# An antibody Fv against a Sulfitobacter DUF1320 protein

How do you grip a surface where charged and polar side chains crowd around a few hydrophobic ones? Burying a polar group costs it its water, so a binder has to offer something in return. That is our problem with this DUF1320 domain-containing protein from Sulfitobacter, where the site spans helices and adjoining loops.

Here is the target: MTYATVDDLKQTIPNRDLALLTDFDGAGDTVDDSRLEAALRDGTAEVNGMISKVVALPLDNPPDMLRVACRDIAIHRLYANAGRVTETQQKLRDAAMSYLRMIRDGKVSIGDSEGGAEVEASEGAMTIEGPERVFTRDSLRRF

And here is the starting Fv: VH: QVQLQESGPGLVAPSQSLSITCTVSGFSLTNSDVNWVRQPPGKGLEWLGMITNYGKTYYNSALKSRLSISKDNSKSQVFLKMNSLHTDDTARYYCARTKYDGMDYWGQGTTLTVSS VL: DIVLTQSPASLSASVGETVTITCRASGNIQGFLAWYQQKQGKSPQLLVYYYFILVDGVPSRFSGSGSGTQYSLKINSLQPDDFGSYYCQHSNSYPFTFGGGTKLEIK

Modelled complex:
């Protein structure tokens, strides 16, 4: 099980890059979904590694913010493997990691054992006021 | 410190070819993409094309048949060639680095005048 | 090819006002839009990338927003240093394209 899907990646990665990021023989002309799936498995492992001490895994009903975090971590990994990480991917990964650190540090609660407490952005957790994706005005409501 | 500097002929007659060199410093051409952008006097920006860090080229659709972009990684130089010049090609020509999702460093540009 | 239509083509505003410049794409560009400022006689400077992320050192009174085909650059509390020309540019697919520009003049 992964927190995000191949379609999540395809809707987020710019069209110019989909084939390039999944075709490592340098042609960059065809999209290989198996490479996208591998990046999602790696992103899921990284999410789980950050939160495993504070929640019982697997989560029965993971909040949507874990999907967003996994998606952005997987994208960063795809770009890193191609040697083409952009400032955009780096900032989105940093926001995802900040959210995961809030969970690890107990500032945000997401586990069933804690009764599904309302998620609240903290001053150290990047109050997210930007538009869609990871940082929107309704970000926590959408997760 | 990242810098880009264009150098070109300044004045060229119609029907001849343009060659402009972009010399870069503070970064490697194997780590960044380089774009060519022009701006006719008093007008907006027009993207001409780019060369990726691994050497693939992309061009403005309307100008593709007249453009060629290449580079020499060891000399830190990117080259723009444009054939069959018209007076409408009179513009300031820039090279600009795209490392990610925007052109974060630009050269000062070089002016090309196409006139008989 | 994606066509970017900026509006307005020019506008005049006073220091302290808030202005908004819009950029409309002819197809979905998935947020891969940058904003540039160009002062008279100077090279363009990147302000915003990925529609809302400010380049380091750009004042927080600048903000970008949008989705799909509709994008905006907002400048709160306009300062004398903010006048010049503004361009949007997409990078979702090749070729990249620029909007036609917006000239911002101080009253």
């Amino acid at each position: 099980m992964t927190y995000a899907t191949v379609d999540d990646l395809k809707q987020t990665i710019p069209n110019r890059d989909l084939a390039l990021l999944t075709d490592f023989d340098g042609a960059g002309d065809t999209v290989d979904d198996s490479r996208l799936e591998a990046a999602l498995r790696d992103g899921t492992a990284e999410v789980n590694g950050m939160i495993s001490k504070v929640v019982a895994l697997p989560l029965d009903n993971p909040p949507d913010m874990l999907r967003v975090a996994c998606r952005d971590i997987a994208i960063h990994r795809l770009y890193a493997n191609a040697g083409r990480v952009t400032e955009t991917q780096q900032k989105l990964r940093d926001a995802a990691m900040s959210y995961l650190r809030m969970i690890r540090d107990g500032k945000v609660s997401i586990g069933d054992s804690e009764g599904g407490a309302e998620v609240e952005a903290s001053e150290g957790a990047m109050t997210i006021e930007g538009p869609e994706r990871v940082f929107t005005r309704d970000s926590l409501r959408r997760f | 410190q990242v810098q880009l500097q264009e150098s070109g002929p300044g004045l060229v007659a119609p029907s001849q070819s343009l060659s402009i060199t972009c010399t870069v410093s503070g970064f490697s051409l194997t780590n960044s993409d380089v774009n060519w952008v022009r701006q006719p006097p008093g007008k907006g920006l027009e993207w001409l094309g780019m060369i990726t860090n691994y050497g693939k080229t992309y061009y403005n659709s309307a100008l593709k048949s007249r453009l060629s972009i290449s580079k020499d990684n060891s000399k830190s130089q990117v080259f723009l060639k444009m054939n069959s010049l018209h007076t409408d090609d009179t513009a300031r020509y820039y090279c600009a680095r795209t490392k990610y999702d925007g052109m974060d460093y630009w050269g000062q540009g070089t002016t090309l005048t196409v006139s008989s | 090819d994606i066509v970017l239509t900026q509006s307005p083509a020019s506008l005049s505003a006073s220091v302290g006002e808030t202005v908004t410049i819009t950029c409309r794409a002819s197809g979905n560009i998935q947020g891969f839009l940058a904003w540039y400022q160009q002062k008279q006689g100077k090279s363009p400077q990147l302000l915003v990338y990925y529609y809302f992320i400010l380049v380091d050192g750009v004042p927080s009174r600048f903000s970008g927003s949008g989705s799909g085909t509709q994008y905006s650059l907002k400048i709160n509390s306009l300062q004398p240093d903010d006048f010049g020309s503004y361009y949007c540019q997409h990078s979702n697919s090749y070729p990249f394209t620029f909007g036609g520009g917006t000239k911002l003049e101080i009253k």

All structures and binding effects here are model predictions, and experiments might disagree. Numbering is sequential along each chain. Binder residues carry VH or VL, and the others belong to the target. We compare each candidate with the parent, the best design so far.

## VH Y100N

Taken alone, VH Y100N is predicted to bind more tightly than the parent. In CDR-H3, VH Tyr100 rests against Thr86 and Glu87. Asparagine instead hydrogen-bonds to Glu87, and the pose shifts. This polar spot may have little use for a large ring. We carry the mutation forward.

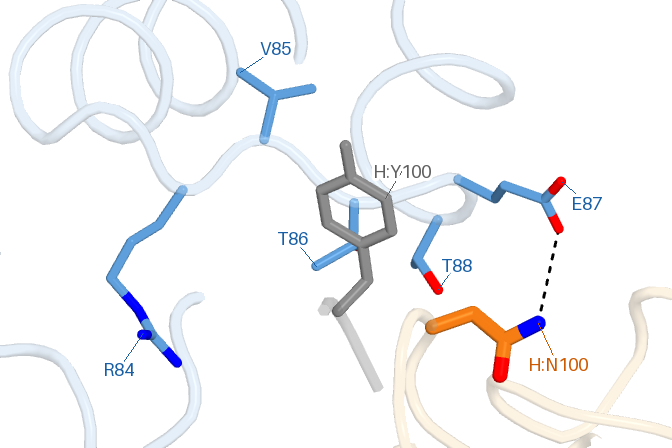
VH Y100N beside Arg84 through Thr88, with the old side chain gray, the new one orange and target residues blue. The close-ups each come from a single predicted structure, whose polar contacts are dashed; only those that persist from model to model count as bonds in the text.

## VL S91I

Introduced into CDR-L3, VL S91I gives a compromised predicted affinity. The backbone hydrogen bond to Arg16 survives, isoleucine adds packing against that arginine, and VL Tyr50 picks up Arg133. So why the loss? The contacts don't say, though the shifted pose hints that a branched side chain fits awkwardly. We keep serine.

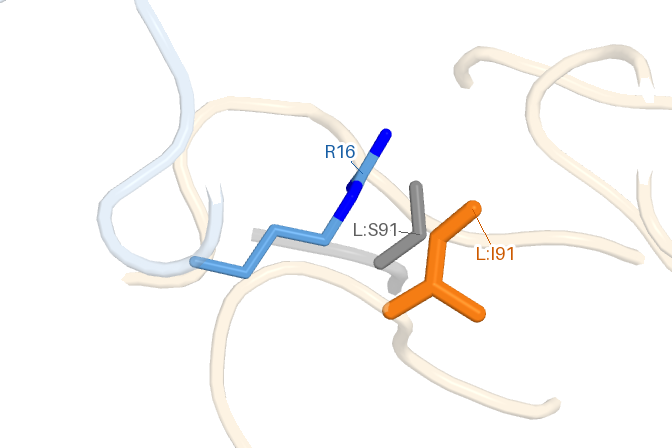
VL S91I with target Arg16.

## VL N92Y

Now look at VL N92Y. The predicted call is sharply reduced binding. In CDR-L3, VL Asn92 makes backbone-to-backbone hydrogen bonds with Asn15 and Arg16, while its side chain bonds to the Asn15 backbone. With tyrosine, the complex cannot be placed reliably. Plausibly the ring both forfeits the amide's bond and crowds this close approach. Asparagine stays.

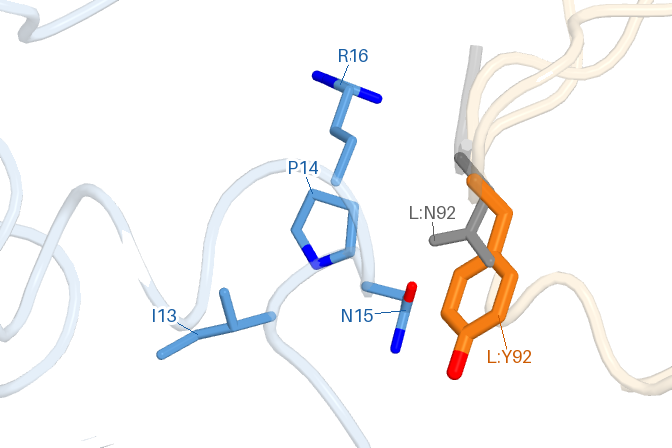
VL N92Y with target Ile13, Pro14, Asn15 and Arg16.

## VH N53Y and VL F52L

Given VH N53Y and VL F52L, the candidate is expected to roughly equal the parent. In CDR-H2, VH Asn53 hydrogen-bonds to Arg84; tyrosine instead lies against it and bonds to the Ala82 backbone. In CDR-L2, leucine gives up the contact of VL Phe52 with Arg141. The effects could be small or could cancel. Neither mutation is kept.

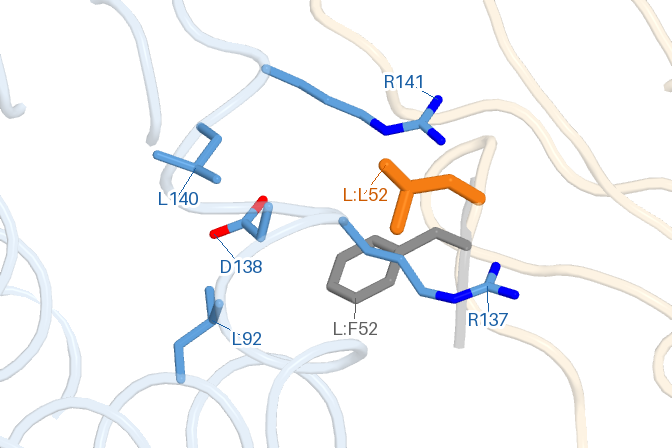
VL F52L with target Leu92, Arg137, Asp138, Leu140 and Arg141.

## VL Q30K

Introduced into this binder, VL Q30K is a large predicted improvement. In CDR-L1, VL Gln30 leans on Gln11 and hydrogen-bonds to the backbones of Gln11 and Ile13. Lysine keeps that packing but bonds to the backbones of Lys10 and Ile13, and to Asn15. The pose shifts, and VL Asn92 now nestles against Asn15 too. Backbone carbonyls near the end of a helix often welcome a positive donor, which may explain the gain. This is our new parent.

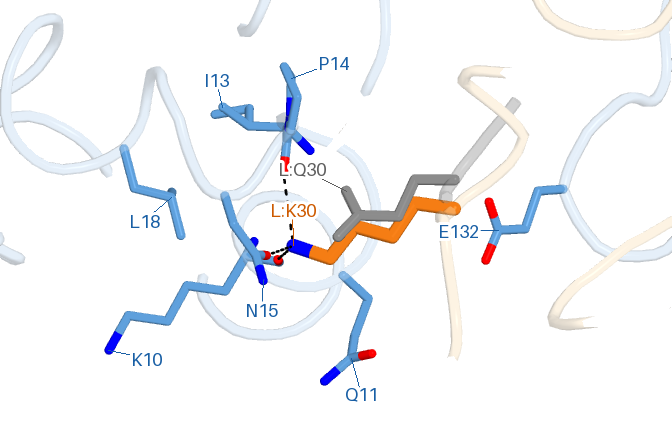
VL Q30K with target Lys10, Gln11, Ile13, Pro14, Asn15, Leu18 and Glu132.

## VL Y51P

On its own, VL Y51P is predicted to bind far less tightly than the parent. Neither residue holds a lasting target contact from this CDR-L2 position, yet the pose changes. Proline restricts the backbone and removes its NH, so a distorted loop is a reasonable guess. We keep tyrosine.

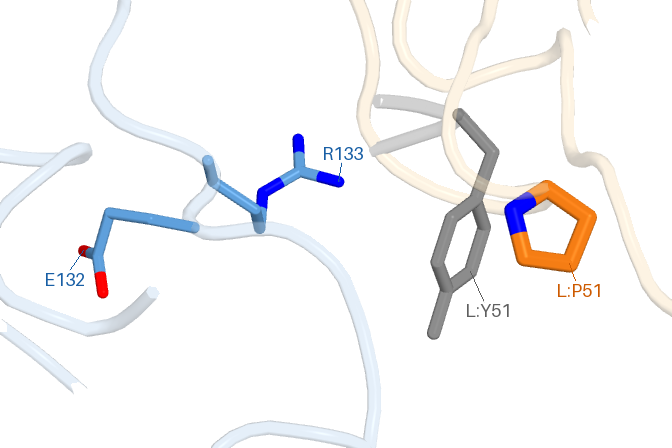
VL Y51P with target Glu132 and Arg133.

## VL Y50A

With VL Y50A, predicted affinity is severely compromised. In CDR-L2, VL Tyr50 covers Thr88 and Leu92, and alanine reaches neither. As the pose shifts, VL Lys30 gains Pro14, but VH Asp101 and VL Tyr49 lose Thr88, and VL Ile53 loses Lys91. The ring seems to seat this helix for its neighbours, so it stays.

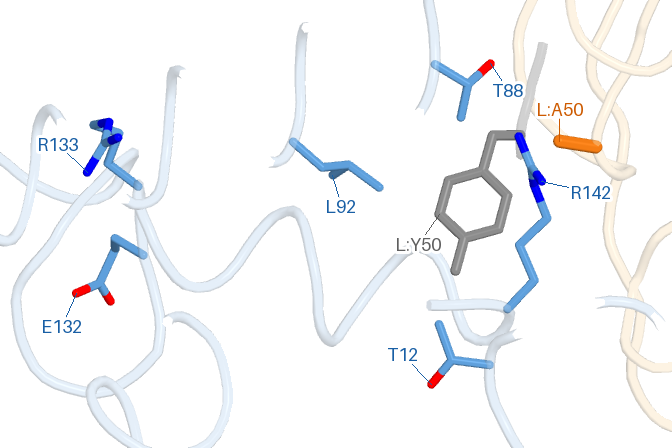
VL Y50A with target Thr12, Thr88, Leu92, Glu132, Arg133 and Arg142.

## VH N100G and VL F32Y

Consider VH N100G together with VL F32Y. The prediction is enhanced binding. Glycine gives up the bonds from VH Asn100 to Glu87 and Thr88, and only grazes Arg16 and Thr86. In CDR-L1, tyrosine keeps the packing of VL Phe32 on Pro14 and adds a hydrogen bond to the Thr12 backbone. That hydroxyl is a tempting explanation, but glycine might also relieve crowding, and we cannot split the credit. Both go forward.

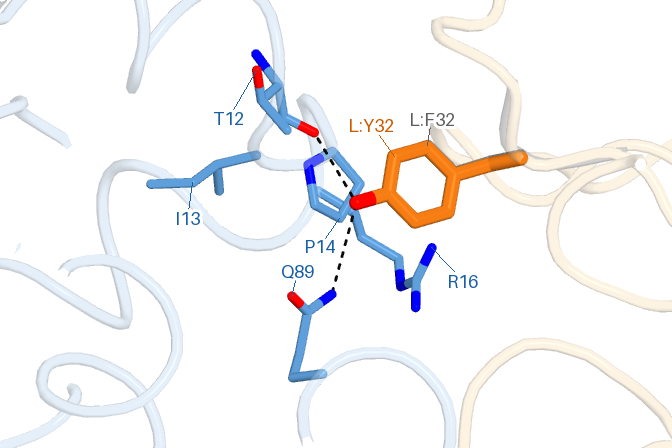
VL F32Y with target Thr12, Ile13, Pro14, Arg16 and Gln89.

## VL F52L

Given VL F52L by itself, the expected binding is about level with the parent's. VL Phe52 now merely brushes Leu92, and leucine makes no persistent contact. Apparently little rests on this side chain. The parent is unchanged.

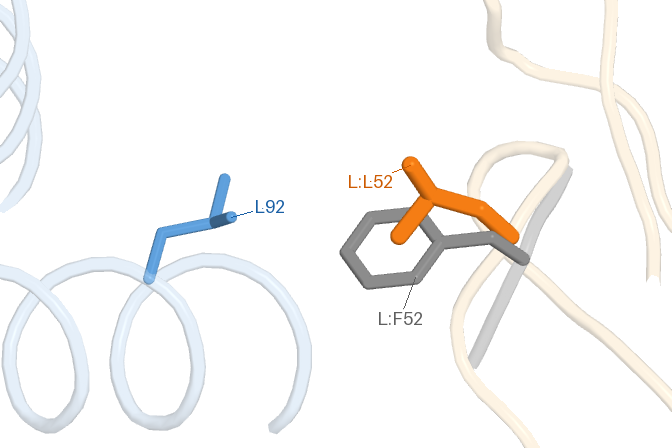
VL F52L with target Leu92.

## VL F96A

Introduced into CDR-L3, VL F96A is a major predicted setback. VL Phe96 lies against Arg16, and with alanine no dependable pose emerges. An aromatic face suits arginine's flat, charged guanidinium group, and removing it probably hollows out the pocket. We keep phenylalanine.

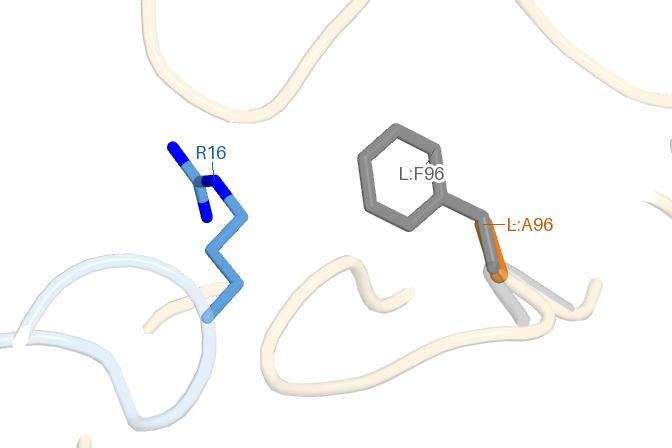
VL F96A with target Arg16, the variant laid onto the parent's pose.

## VL I53D and VL N92F

Taken together, VL I53D and VL N92F give a candidate predicted to bind far less tightly than the parent. In CDR-L2, VL Ile53 packs against Lys91, while VL Asn92 holds Asn15 and Arg16. You might expect aspartate to pair with the lysine, but the pose is too uncertain to tell. Another ring at VL 92 echoes the tyrosine result, though either mutation could be responsible. Neither is kept.

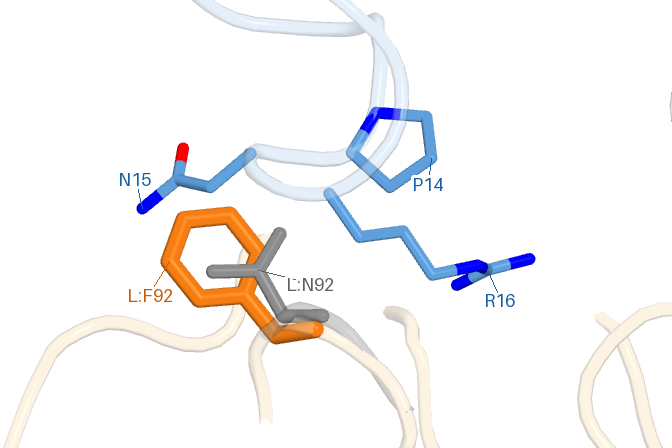
VL N92F with target Pro14, Asn15 and Arg16, the variant laid onto the parent's pose.

## VL Y49N

In the framework, VL Y49N leaves predicted affinity badly compromised. VL Tyr49 hydrogen-bonds to Glu87 and lies across Glu87 and Thr88; asparagine hardly reaches Thr88. The shifted pose offers new bonds to the target backbone, but VH Asp101 loses its salt bridge to Arg16, and VL Tyr50 leaves Thr88 and Leu92. Tyrosine's length and breadth both appear to matter, and we retain it.

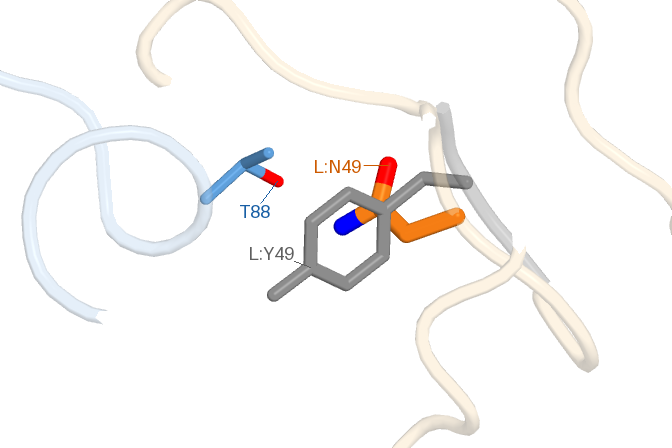
VL Y49N with target Thr88, the old binder laid onto the new pose.

## VL S93E

Take VL S93E. The predicted call is essentially no change in binding. In CDR-L3, VL Ser93 skims Asn15 and Arg16, whereas glutamate hydrogen-bonds to Asn15. Elsewhere, VH Asp101 gains a backbone bond to Thr88, and VL Tyr49 loses its bond to Glu87. The exchange may simply balance, and we keep the parent.

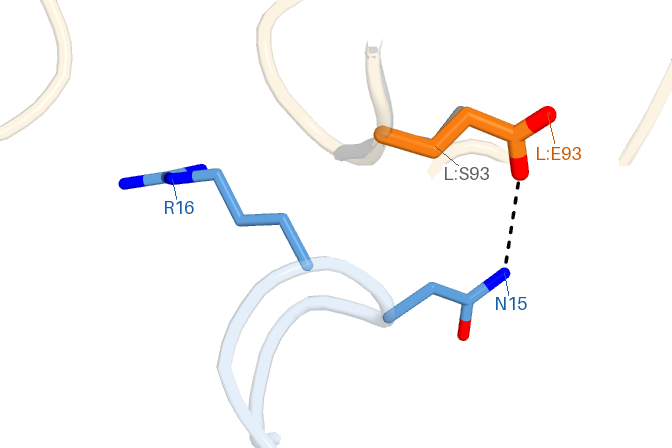
VL S93E with target Asn15 and Arg16, the old binder laid onto the new pose.

## VL K30L and VL Y49H

Given VL K30L and VL Y49H, the candidate is expected to fall far short of the parent. Leucine still touches Gln11 but cannot make lysine's hydrogen bonds. Histidine holds neither Glu87 nor Thr88. The pose shifts, and although VH Lys56 gains a salt bridge to Asp29, neighbouring contacts with Thr88, Lys91 and Leu92 disappear. Both mutations plausibly hurt, in unknown proportions, and we keep neither.

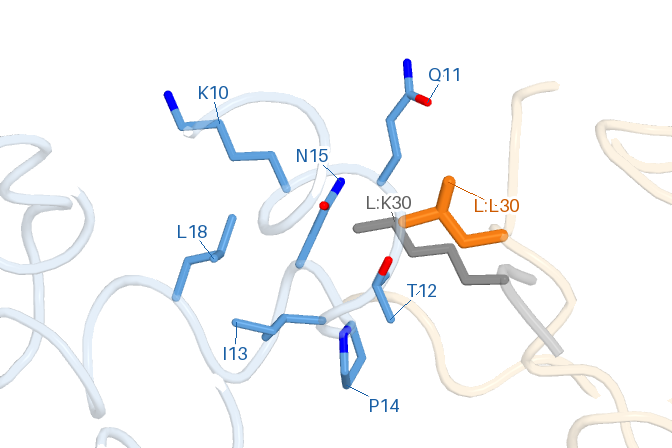
VL K30L with target Lys10 through Asn15 and Leu18.

## What this target asks for

The best design carries VH Y100G, VL Q30K and VL F32Y. It is predicted to bind far better than the start, with a confidently modelled interface.

Here is its sequence: VH: QVQLQESGPGLVAPSQSLSITCTVSGFSLTNSDVNWVRQPPGKGLEWLGMITNYGKTYYNSALKSRLSISKDNSKSQVFLKMNSLHTDDTARYYCARTKGDGMDYWGQGTTLTVSS VL: DIVLTQSPASLSASVGETVTITCRASGNIKGYLAWYQQKQGKSPQLLVYYYFILVDGVPSRFSGSGSGTQYSLKINSLQPDDFGSYYCQHSNSYPFTFGGGTKLEIK

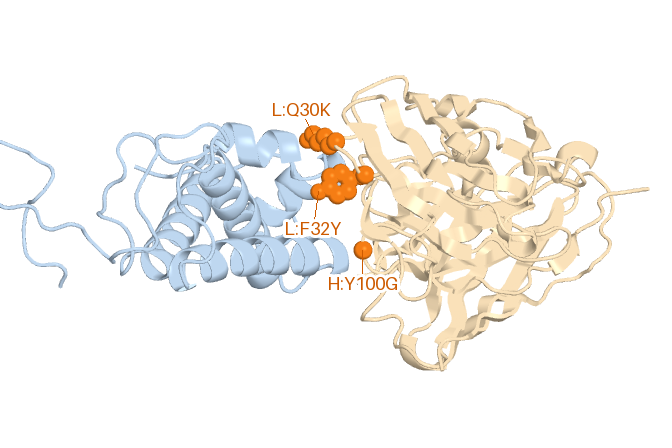
The final complex, with the target pale blue, the binder pale orange and side chains that differ from the start as orange spheres.

Along Lys10 to Asn15, the predictions favor donors that reach the target backbone: lysine at VL 30, a compact asparagine at VL 92 and, less certainly, tyrosine at VL 32. Around Arg16 they favor an aromatic ring at VL 96 and a small residue at VL 91. VL Tyr94 and the VH Asp101 salt bridge complete that pocket, though neither is tested here.

Across Glu87 to Leu92, they favor tyrosines at VL 49 and VL 50, with VL Ile53 and VL Asp56 meeting Lys91 in the model. VH 100 fares better with something smaller than tyrosine, while VL 52 and VL 93 tolerate the mutations tried.

The predictions argue against shrinking the aromatics at VL 49, 50 and 96, adding bulk at VL 91 or 92, and placing proline at VL 51. And an extra contact does not by itself mean better predicted binding, so always ask what happens to the rest of the interface.